The target is a BlaI/MecI/CopY family transcriptional regulator from an Acidimicrobiales bacterium.

Target sequence: MGALEKAVMDVVWTDGGWMAPGEVHALLASERGLAYTTVTTVMVRLFDKGRLERRKDGRAFAYHPTSTRTEWAAAQMDQALGAVVDRRSTLTHFLDRLDDADRTQIRRMLIAKEHS

Starting antibody Fv, numbered sequentially along each chain: VH: DVQLQESGPSLVKPSQTLSLTCSVTGDDNRGNHSSWIRKFPGNRLEYMGYVNYRGSPQYNPSLKSRISITRDTSKNQYYLDLNSVTTEDTATYYCANDGGKYWGQGTLVTVSA VL: DIVLTQSPATLSVTPGNSVSLSCRASQSVGAMMHWYQQKSHESPRLLIKYAKLRESGIPSRFRGRGRGTRFRLSINSVETEDFGMYFCQQRKSRPVTFGGGTKLEIK

This is the structural model for those sequences.
Amino acid sequence: MGALEKAVMDVVWTDGGWMAPGEVHALLASERGLAYTTVTTVMVRLFDKGRLERRKDGRAFAYHPTSTRTEWAAAQMDQALGAVVDRRSTLTHFLDRLDDADRTQIRRMLIAKEHS
Amino acid sequence: DVQLQESGPSLVKPSQTLSLTCSVTGDDNRGNHSSWIRKFPGNRLEYMGYVNYRGSPQYNPSLKSRISITRDTSKNQYYLDLNSVTTEDTATYYCANDGGKYWGQGTLVTVSA
Amino acid sequence: DIVLTQSPATLSVTPGNSVSLSCRASQSVGAMMHWYQQKSHESPRLLIKYAKLRESGIPSRFRGRGRGTRFRLSINSVETEDFGMYFCQQRKSRPVTFGGGTKLEIK
């Protein structure tokens, strides 16, 4: 995901509601000096990729993310795991990169799922 | 052209559940969130949480164990349940839509023995 | 939680004069700041979203500015219908929080 696409998704996820391109542009232009049409083009591209959904709002569209930030992150992790031949080694490397707090939390979550 | 109205009891006893309904009428082009906000005596506002158009809620962590926000799309209604209330939950309760563009008129709920 | 501090608590003004209301955040909220007006016996009314965008139907005499931790709402040539409470709201970090309000009253 390109840098501007990531910036747009971060704005939309933080807002949590439906956003028009002008609202996204107002947030991003204060930092990036972007043209309105550049923001609109990126939002249409994200819609075409299935990352945003949209509805008519007067004569324009308003956009909403198709998943939460955490849902998207989990899907990216699952996709990465599915693309490798050696899943066990991949998971071992991932767990080795976690700090102790995250590792402990994962252990607790796994135990909880076994008893639900 | 969008109207929201809160309904429910004006008096609730401590330890009971406060249940409110937000009824929405009018054309909602954005398929909007329903948020609940309360105003305490002394004019302090607290954002309680929301439910999005697909039914996914997000809650203020200070209320997480006590709050539920749900919706019924067939009735265009949104619901607030707040469990185990105390007198500190006495406030005017508002439902709101679309990031705060549309608000109900508010309903005062008093929690008293 | 991000604490929003509004000042002054009360602002007395003669109609026709201009005022500026302050909102300070305890940590950066970028431009994710909204402003509301609440008159007596009314619900809050959204004035400014994302620090500087006026909501539809809001008179141009209302102007927002700021970024990061310091925000202002300006009202140019205050009219009698402008008296009431004004609240800032940040939406950058959960939970969403409000400032304590500024009361705009007739001098």

Nothing here is measured in the laboratory: all structures and effects on binding are computational predictions.

## Trial 1: VL L53A

Q: How does the starting design, the first incumbent, respond to VL L53A in CDR-L2?

A: Predicted binding is much weaker. In the incumbent, VL L53 packs against E23 and A26, which lie about a turn apart on a target helix. With alanine, the antibody has no reliable pose, so its new contacts cannot be described. A methyl group probably cannot fill the space that leucine occupies against this helix. The edit is dropped.

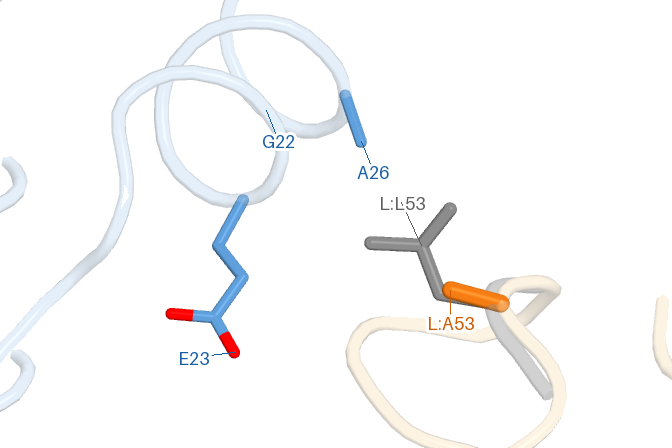
VL L53A is overlaid on the incumbent's pose near target G22, E23 and A26, with the old side chain gray, the new one orange and target residues blue. The close-ups each come from a single predicted structure, whose polar contacts are dashed; the discussion ignores those that don't recur across predictions.

## Trial 2: VH Y50T and VL L53Y

Q: What happens when VH Y50T in CDR-H2 is combined with VL L53Y in CDR-L2?

A: The pair scores far below the incumbent. VH Y50 has no consistent target contact to lose, whereas VL L53 rests on target E23 and A26. The variant cannot be placed on the target with confidence. A bulky tyrosine may fit the leucine's site poorly, but removing the VH ring could also disturb the antibody's own packing. This trial cannot divide the blame, and neither edit is kept.

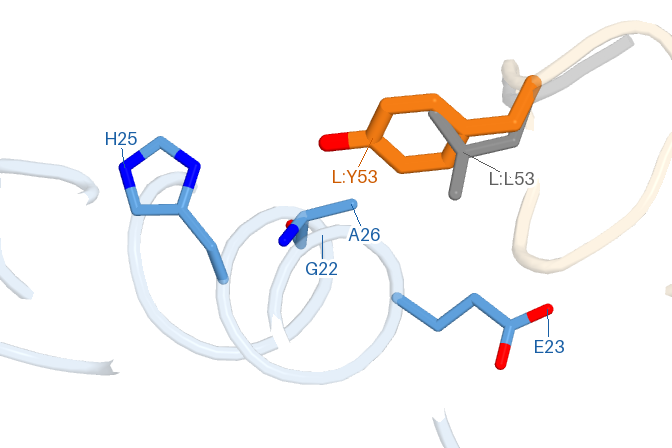
VL L53Y is overlaid on the incumbent's pose beside target G22, E23, H25 and A26.

## Trial 3: VH G31R

Q: VH G31R puts a long, charged side chain into CDR-H1. What is the effect?

A: Predicted binding is about the same. The backbone of VH G31 hydrogen-bonds to target W18. Arginine keeps that bond and adds a backbone bond to target R55. It also packs on W18 and hydrogen-bonds to the backbone of target R54. Ordering a flexible side chain near the target's own arginines may cost as much as these contacts return. Glycine stays.

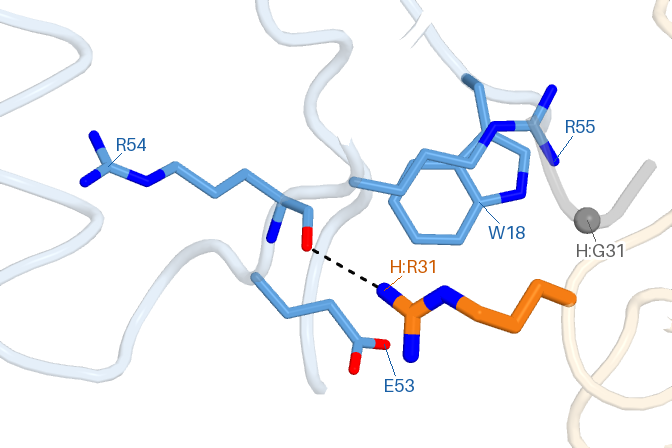
VH G31R is shown with target W18, E53, R54 and R55.

## Trial 4: VL Y50S

Q: How does VL Y50S, in CDR-L2, compare with the incumbent?

A: It is predicted to bind far more weakly. VL Y50 hydrogen-bonds to target D15 and packs against target M19, E23 and L27, linking two helices and the loop between them. The serine variant yields no trustworthy pose. Serine has a hydroxyl too, but it presumably lacks both the reach to deliver it and the broad surface of the ring. The incumbent stands.

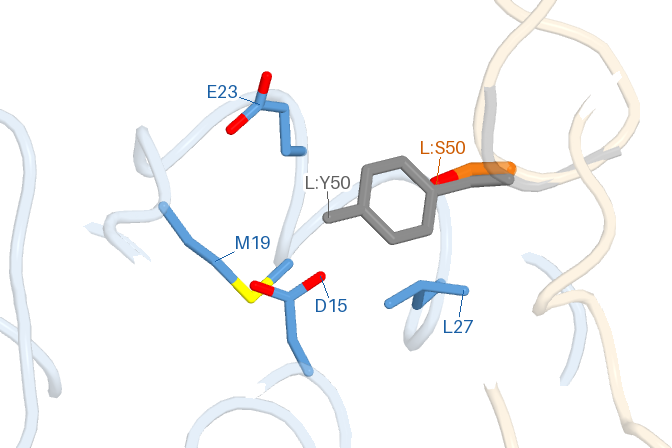
VL Y50S is superimposed on the incumbent's pose among target D15, M19, E23 and L27.

## Trial 5: VH S56R

Q: What does VH S56R do in CDR-H2?

A: The variant scores level with the incumbent. Neither the serine nor the arginine makes a lasting contact with the target. A positive charge that finds no partner would be expected to contribute little, which fits the result. The edit is not adopted here.

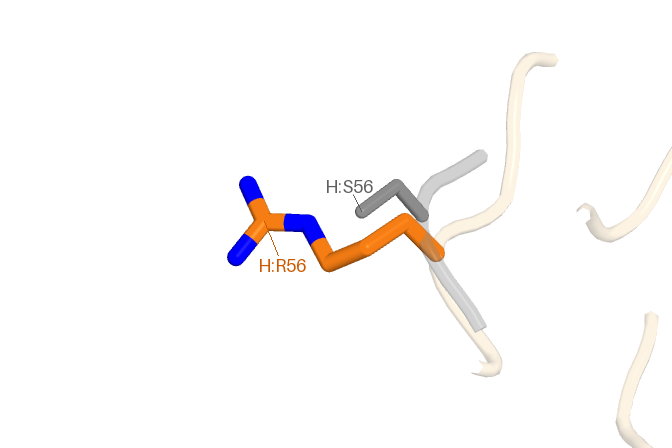
VH S56R is shown with no target residue close enough to be drawn.

## Trial 6: VH Y53H

Q: VH Y53H exchanges one aromatic ring for another in CDR-H2. How does it fare?

A: Predicted binding is stronger. Tyrosine hydrogen-bonds to target E53 and packs on E53 and H64, both in the target's strands. Histidine preserves all of this and also packs against target W18.

Other contacts shift as well. VH N29 now touches target D57, VH D98 packs on target W18, and VL R94 hydrogen-bonds to the backbone of target D15, while VH H33 loses its bond to the backbone of target G16. The smaller ring may let the antibody settle more snugly while still offering the glutamate a hydrogen-bond donor. This variant becomes the incumbent.

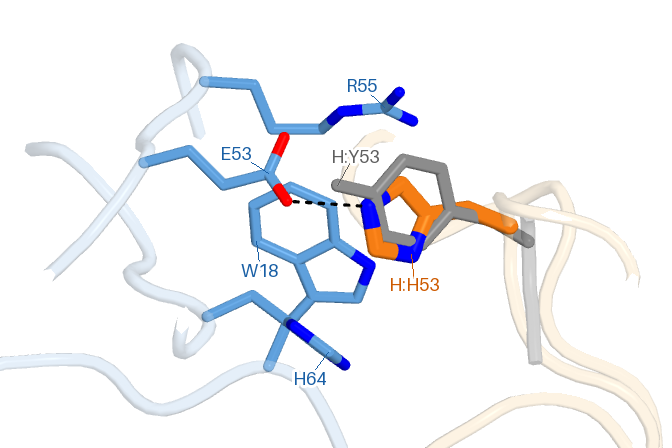
VH Y53H is shown with target W18, E53, R55 and H64.

## Trial 7: VH S56R and VL M32F

Q: What comes of making VH S56R in CDR-H2 together with VL M32F in CDR-L1?

A: The pair outperforms the incumbent in silico. VH R56 now forms a salt bridge with target E71, where serine had no steady contact. VL F32 retains the methionine's packing on target T14, D15 and L27 and extends it to V11. A broad, rigid ring plausibly suits this partly hydrophobic patch between helices. Elsewhere, VL Y50 gains packing on target D15, VL R67 on target E31, and VL K92 on target T14.

It is tempting to credit phenylalanine, since VH S56R alone made no difference in trial 5. That trial preceded VH Y53H, however, and showed no salt bridge, so either edit or both could be responsible. Both are carried forward.

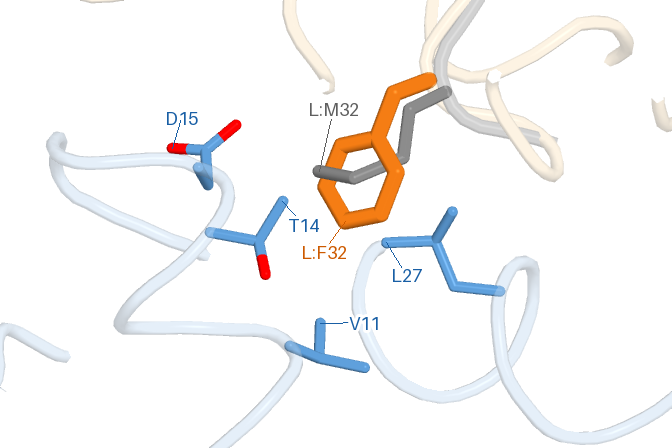
VL M32F is shown against target V11, T14, D15 and L27.

## Trial 8: VH D98F

Q: What follows when VH D98F replaces an acid with an aromatic group in CDR-H3?

A: There is no clear change in predicted binding. VH D98 packs on target G17 and hydrogen-bonds to the backbone of target W18. Phenylalanine cannot make that bond and instead lies across target D15, G16 and G17. VH R30 gains packing on target D57, while VH G31 loses a backbone bond to target R55. The added packing seems roughly to offset the lost polar contacts, and the incumbent keeps its aspartate.

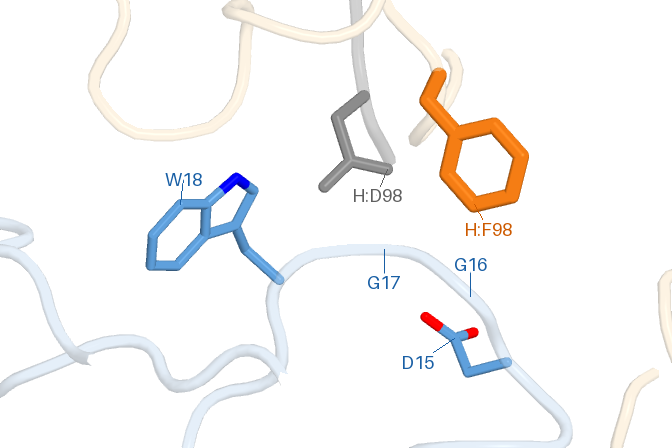
VH D98F is shown beside target D15, G16, G17 and W18.

## Trial 9: VL Y50N

Q: What is the result of placing a small amide in CDR-L2 with VL Y50N?

A: This variant scores far below the incumbent. VL Y50 now packs on target D15 as well as hydrogen-bonding to it, and still lies against target M19, E23 and L27. With asparagine, no dependable pose emerges. An amide can donate a hydrogen bond, but this short one is unlikely to replace the ring's packing. Tyrosine is retained.

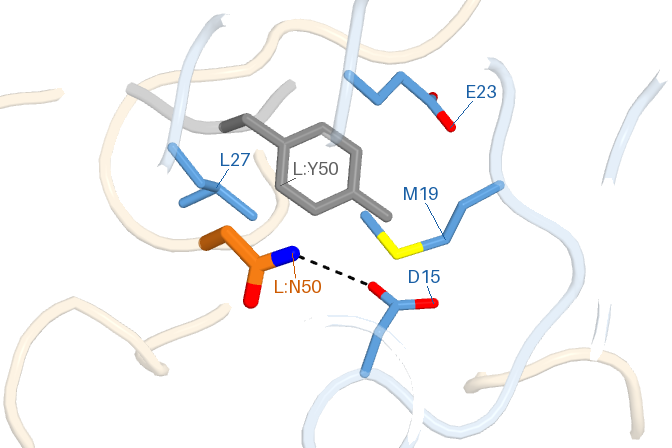
VL Y50N is shown with target D15, M19, E23 and L27.

## Trial 10: VL Y50K

Q: How does a positive charge at the same position, VL Y50K, perform?

A: Predicted binding is much weaker. Lysine might seem a natural partner for target D15 and E23, the acidic residues that the tyrosine contacts, yet the variant's position on the target is left uncertain. The likely lesson is that charge on a thin, flexible chain cannot substitute for a flat ring that also covers target M19 and L27. The edit is discarded.

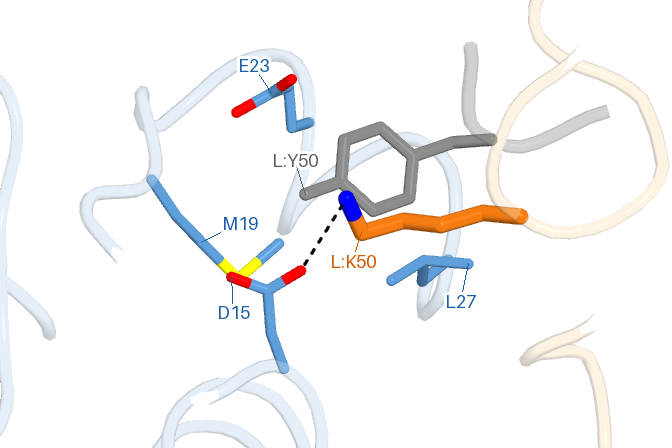
VL Y50K is shown among target D15, M19, E23 and L27.

## Trial 11: VL K92H

Q: What does VL K92H change in CDR-L3?

A: The variant is predicted to bind about as tightly as the incumbent. Histidine packs on target T14 just as lysine does, although the backbone bond from VH G31 to target R55 disappears. This contact appears to need neither lysine's length nor its full charge. The incumbent remains as it is.

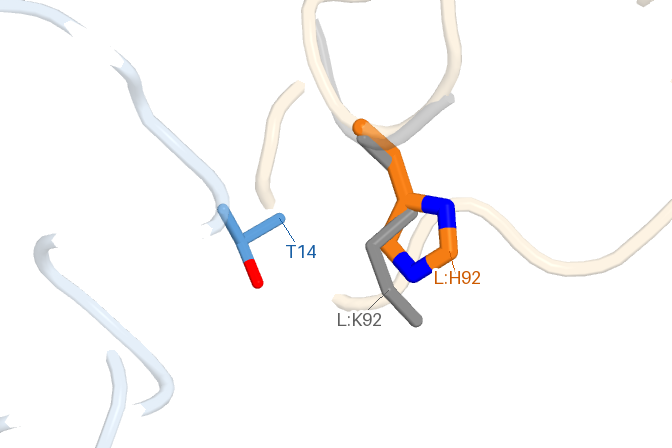
VL K92H is shown next to target T14.

## Trial 12: VL Y50Q

Q: Glutamine carries a longer amide than asparagine. Where does VL Y50Q leave the design?

A: It underperforms by a wide margin in silico. The tyrosine's bond to target D15 and its packing on D15, M19, E23 and L27 give way to a complex that cannot be modelled reliably. Extra reach does not rescue the amide, which again suggests that the ring's shape and surface matter. VL Y50 stays.

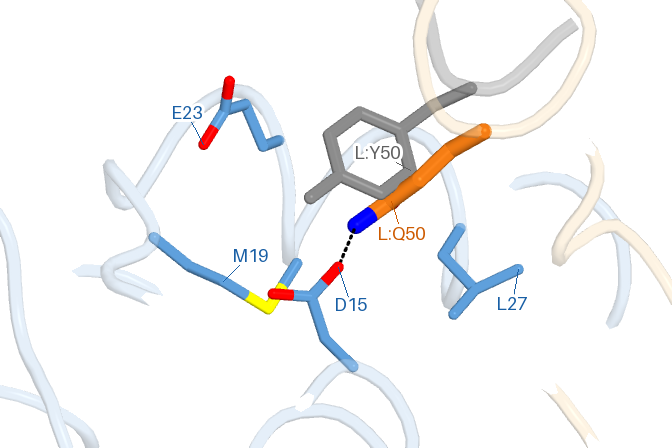
VL Y50Q is shown near target D15, M19, E23 and L27.

## Trial 13: VL G30R

Q: What is the effect of giving a CDR-L1 glycine a side chain with VL G30R?

A: The variant is predicted to bind more tightly. Glycine has no stable target contact, whereas arginine forms salt bridges with target D10 and E31. Its long side chain and spread-out positive charge suit acids presented by neighboring helices, which probably explains the gain.

The surroundings adjust. VL R67 gives up its packing and salt bridge with target E31, and instead packs on target S30 and hydrogen-bonds to its backbone. VL A31 gains packing on target L27 as VL Y50 loses it. This design is the new incumbent.

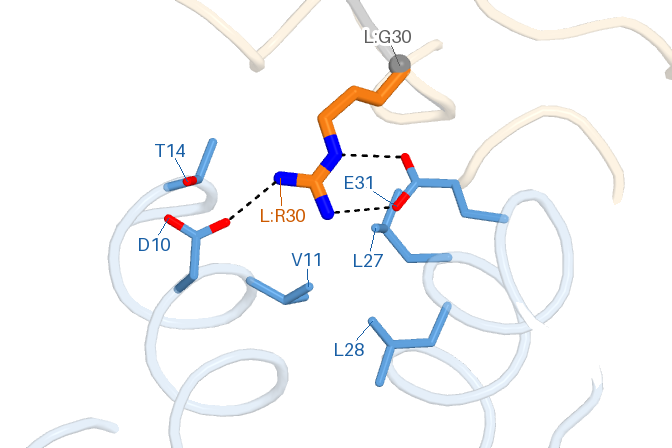
VL G30R is shown with target D10, V11, T14, L27, L28 and E31.

## Trial 14: VL Y50G

Q: What happens when VL Y50G removes a CDR-L2 side chain altogether?

A: Predicted binding is far weaker. The hydrogen bond to target D15 and the packing on D15, M19 and E23 vanish, and glycine only grazes target L27. VL F32 also loses its packing on target D15, and VL K52 loses contact with target A26. These wider losses suggest that the tyrosine helps seat its neighbors. The edit is rejected.

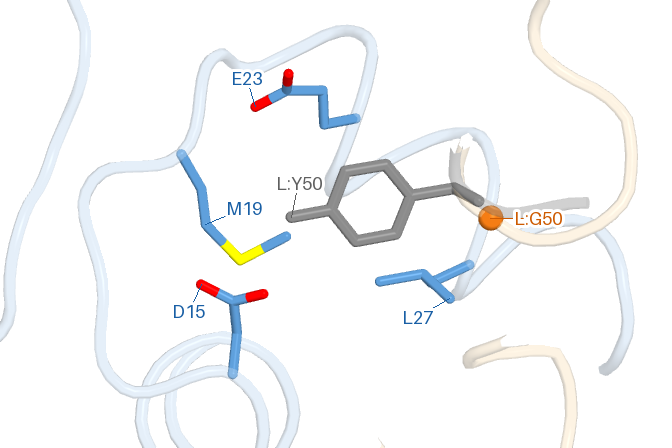
VL Y50G is shown with target D15, M19, E23 and L27.

## Trial 15: VL L53Y

Q: How does VL L53Y in CDR-L2 fare as a single edit?

A: It scores below the incumbent. Leucine packs on target E23 and A26, but tyrosine keeps only A26. VL Y50 regains target L27, while VL A31, K52 and R67 lose their packing on target L27, A26 and S30, respectively. The larger ring seems to unsettle the fit along this helix. The drop is milder than in trial 2, but the incumbent differs too, so the role of VH Y50T there remains unresolved. Leucine is kept.

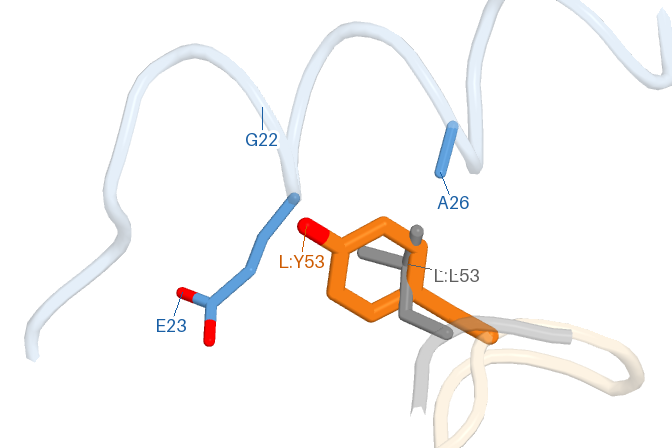
VL L53Y is shown beside target G22, E23 and A26.

## What the target wants

The best design is the incumbent from trial 13, carrying VH Y53H, VH S56R, VL G30R and VL M32F. Its predicted binding is much stronger than that of the starting design, and its interface is modelled with confidence.

Final sequence: VH: DVQLQESGPSLVKPSQTLSLTCSVTGDDNRGNHSSWIRKFPGNRLEYMGYVNHRGRPQYNPSLKSRISITRDTSKNQYYLDLNSVTTEDTATYYCANDGGKYWGQGTLVTVSA VL: DIVLTQSPATLSVTPGNSVSLSCRASQSVRAFMHWYQQKSHESPRLLIKYAKLRESGIPSRFRGRGRGTRFRLSINSVETEDFGMYFCQQRKSRPVTFGGGTKLEIK

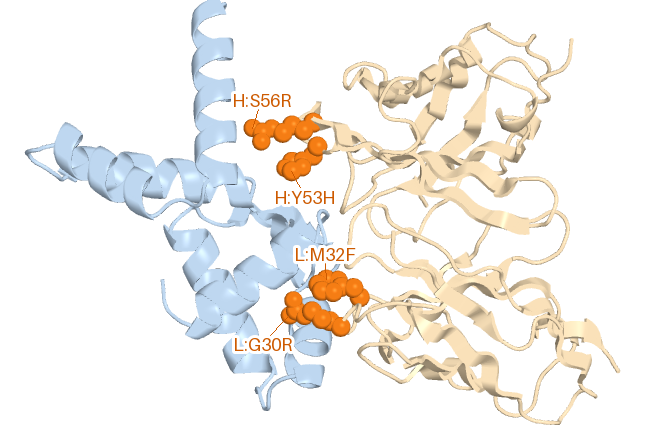
The final complex is shown with the target pale blue, the binder pale orange and the side chains that differ from the start as orange spheres.

On the target's helices, the predictions favor well-fitted packing from VL. Tyrosine at VL 50 covers target D15, M19 and E23 and hydrogen-bonds to D15. Leucine at VL 53 fits target E23 and A26 better than either alanine or tyrosine. Phenylalanine at VL 32 covers target V11, T14, D15 and L27, although its benefit is seen only together with VH S56R.

By the target's strands, the predictions favor a compact, polar ring, with histidine at VH 53 meeting target W18, E53 and H64. They also favor positive charges that reach acidic partners, most clearly VL R30 with target D10 and E31. Other modelled salt bridges, whose separate contributions are unknown, join VH R30 to target E23 and D57, VH R54 to target E53, VH R56 to target E71, VL K49 to target E23, and VL R91 to target D15.

The predictions argue most strongly against replacing VL Y50 with a small, polar or flexible residue, even a positively charged one, and against trimming VL L53 to alanine. VH 31, VH 98 and VL 92 tolerate the substitutions tried but gain nothing from them, so new contacts alone are no assurance of tighter predicted binding.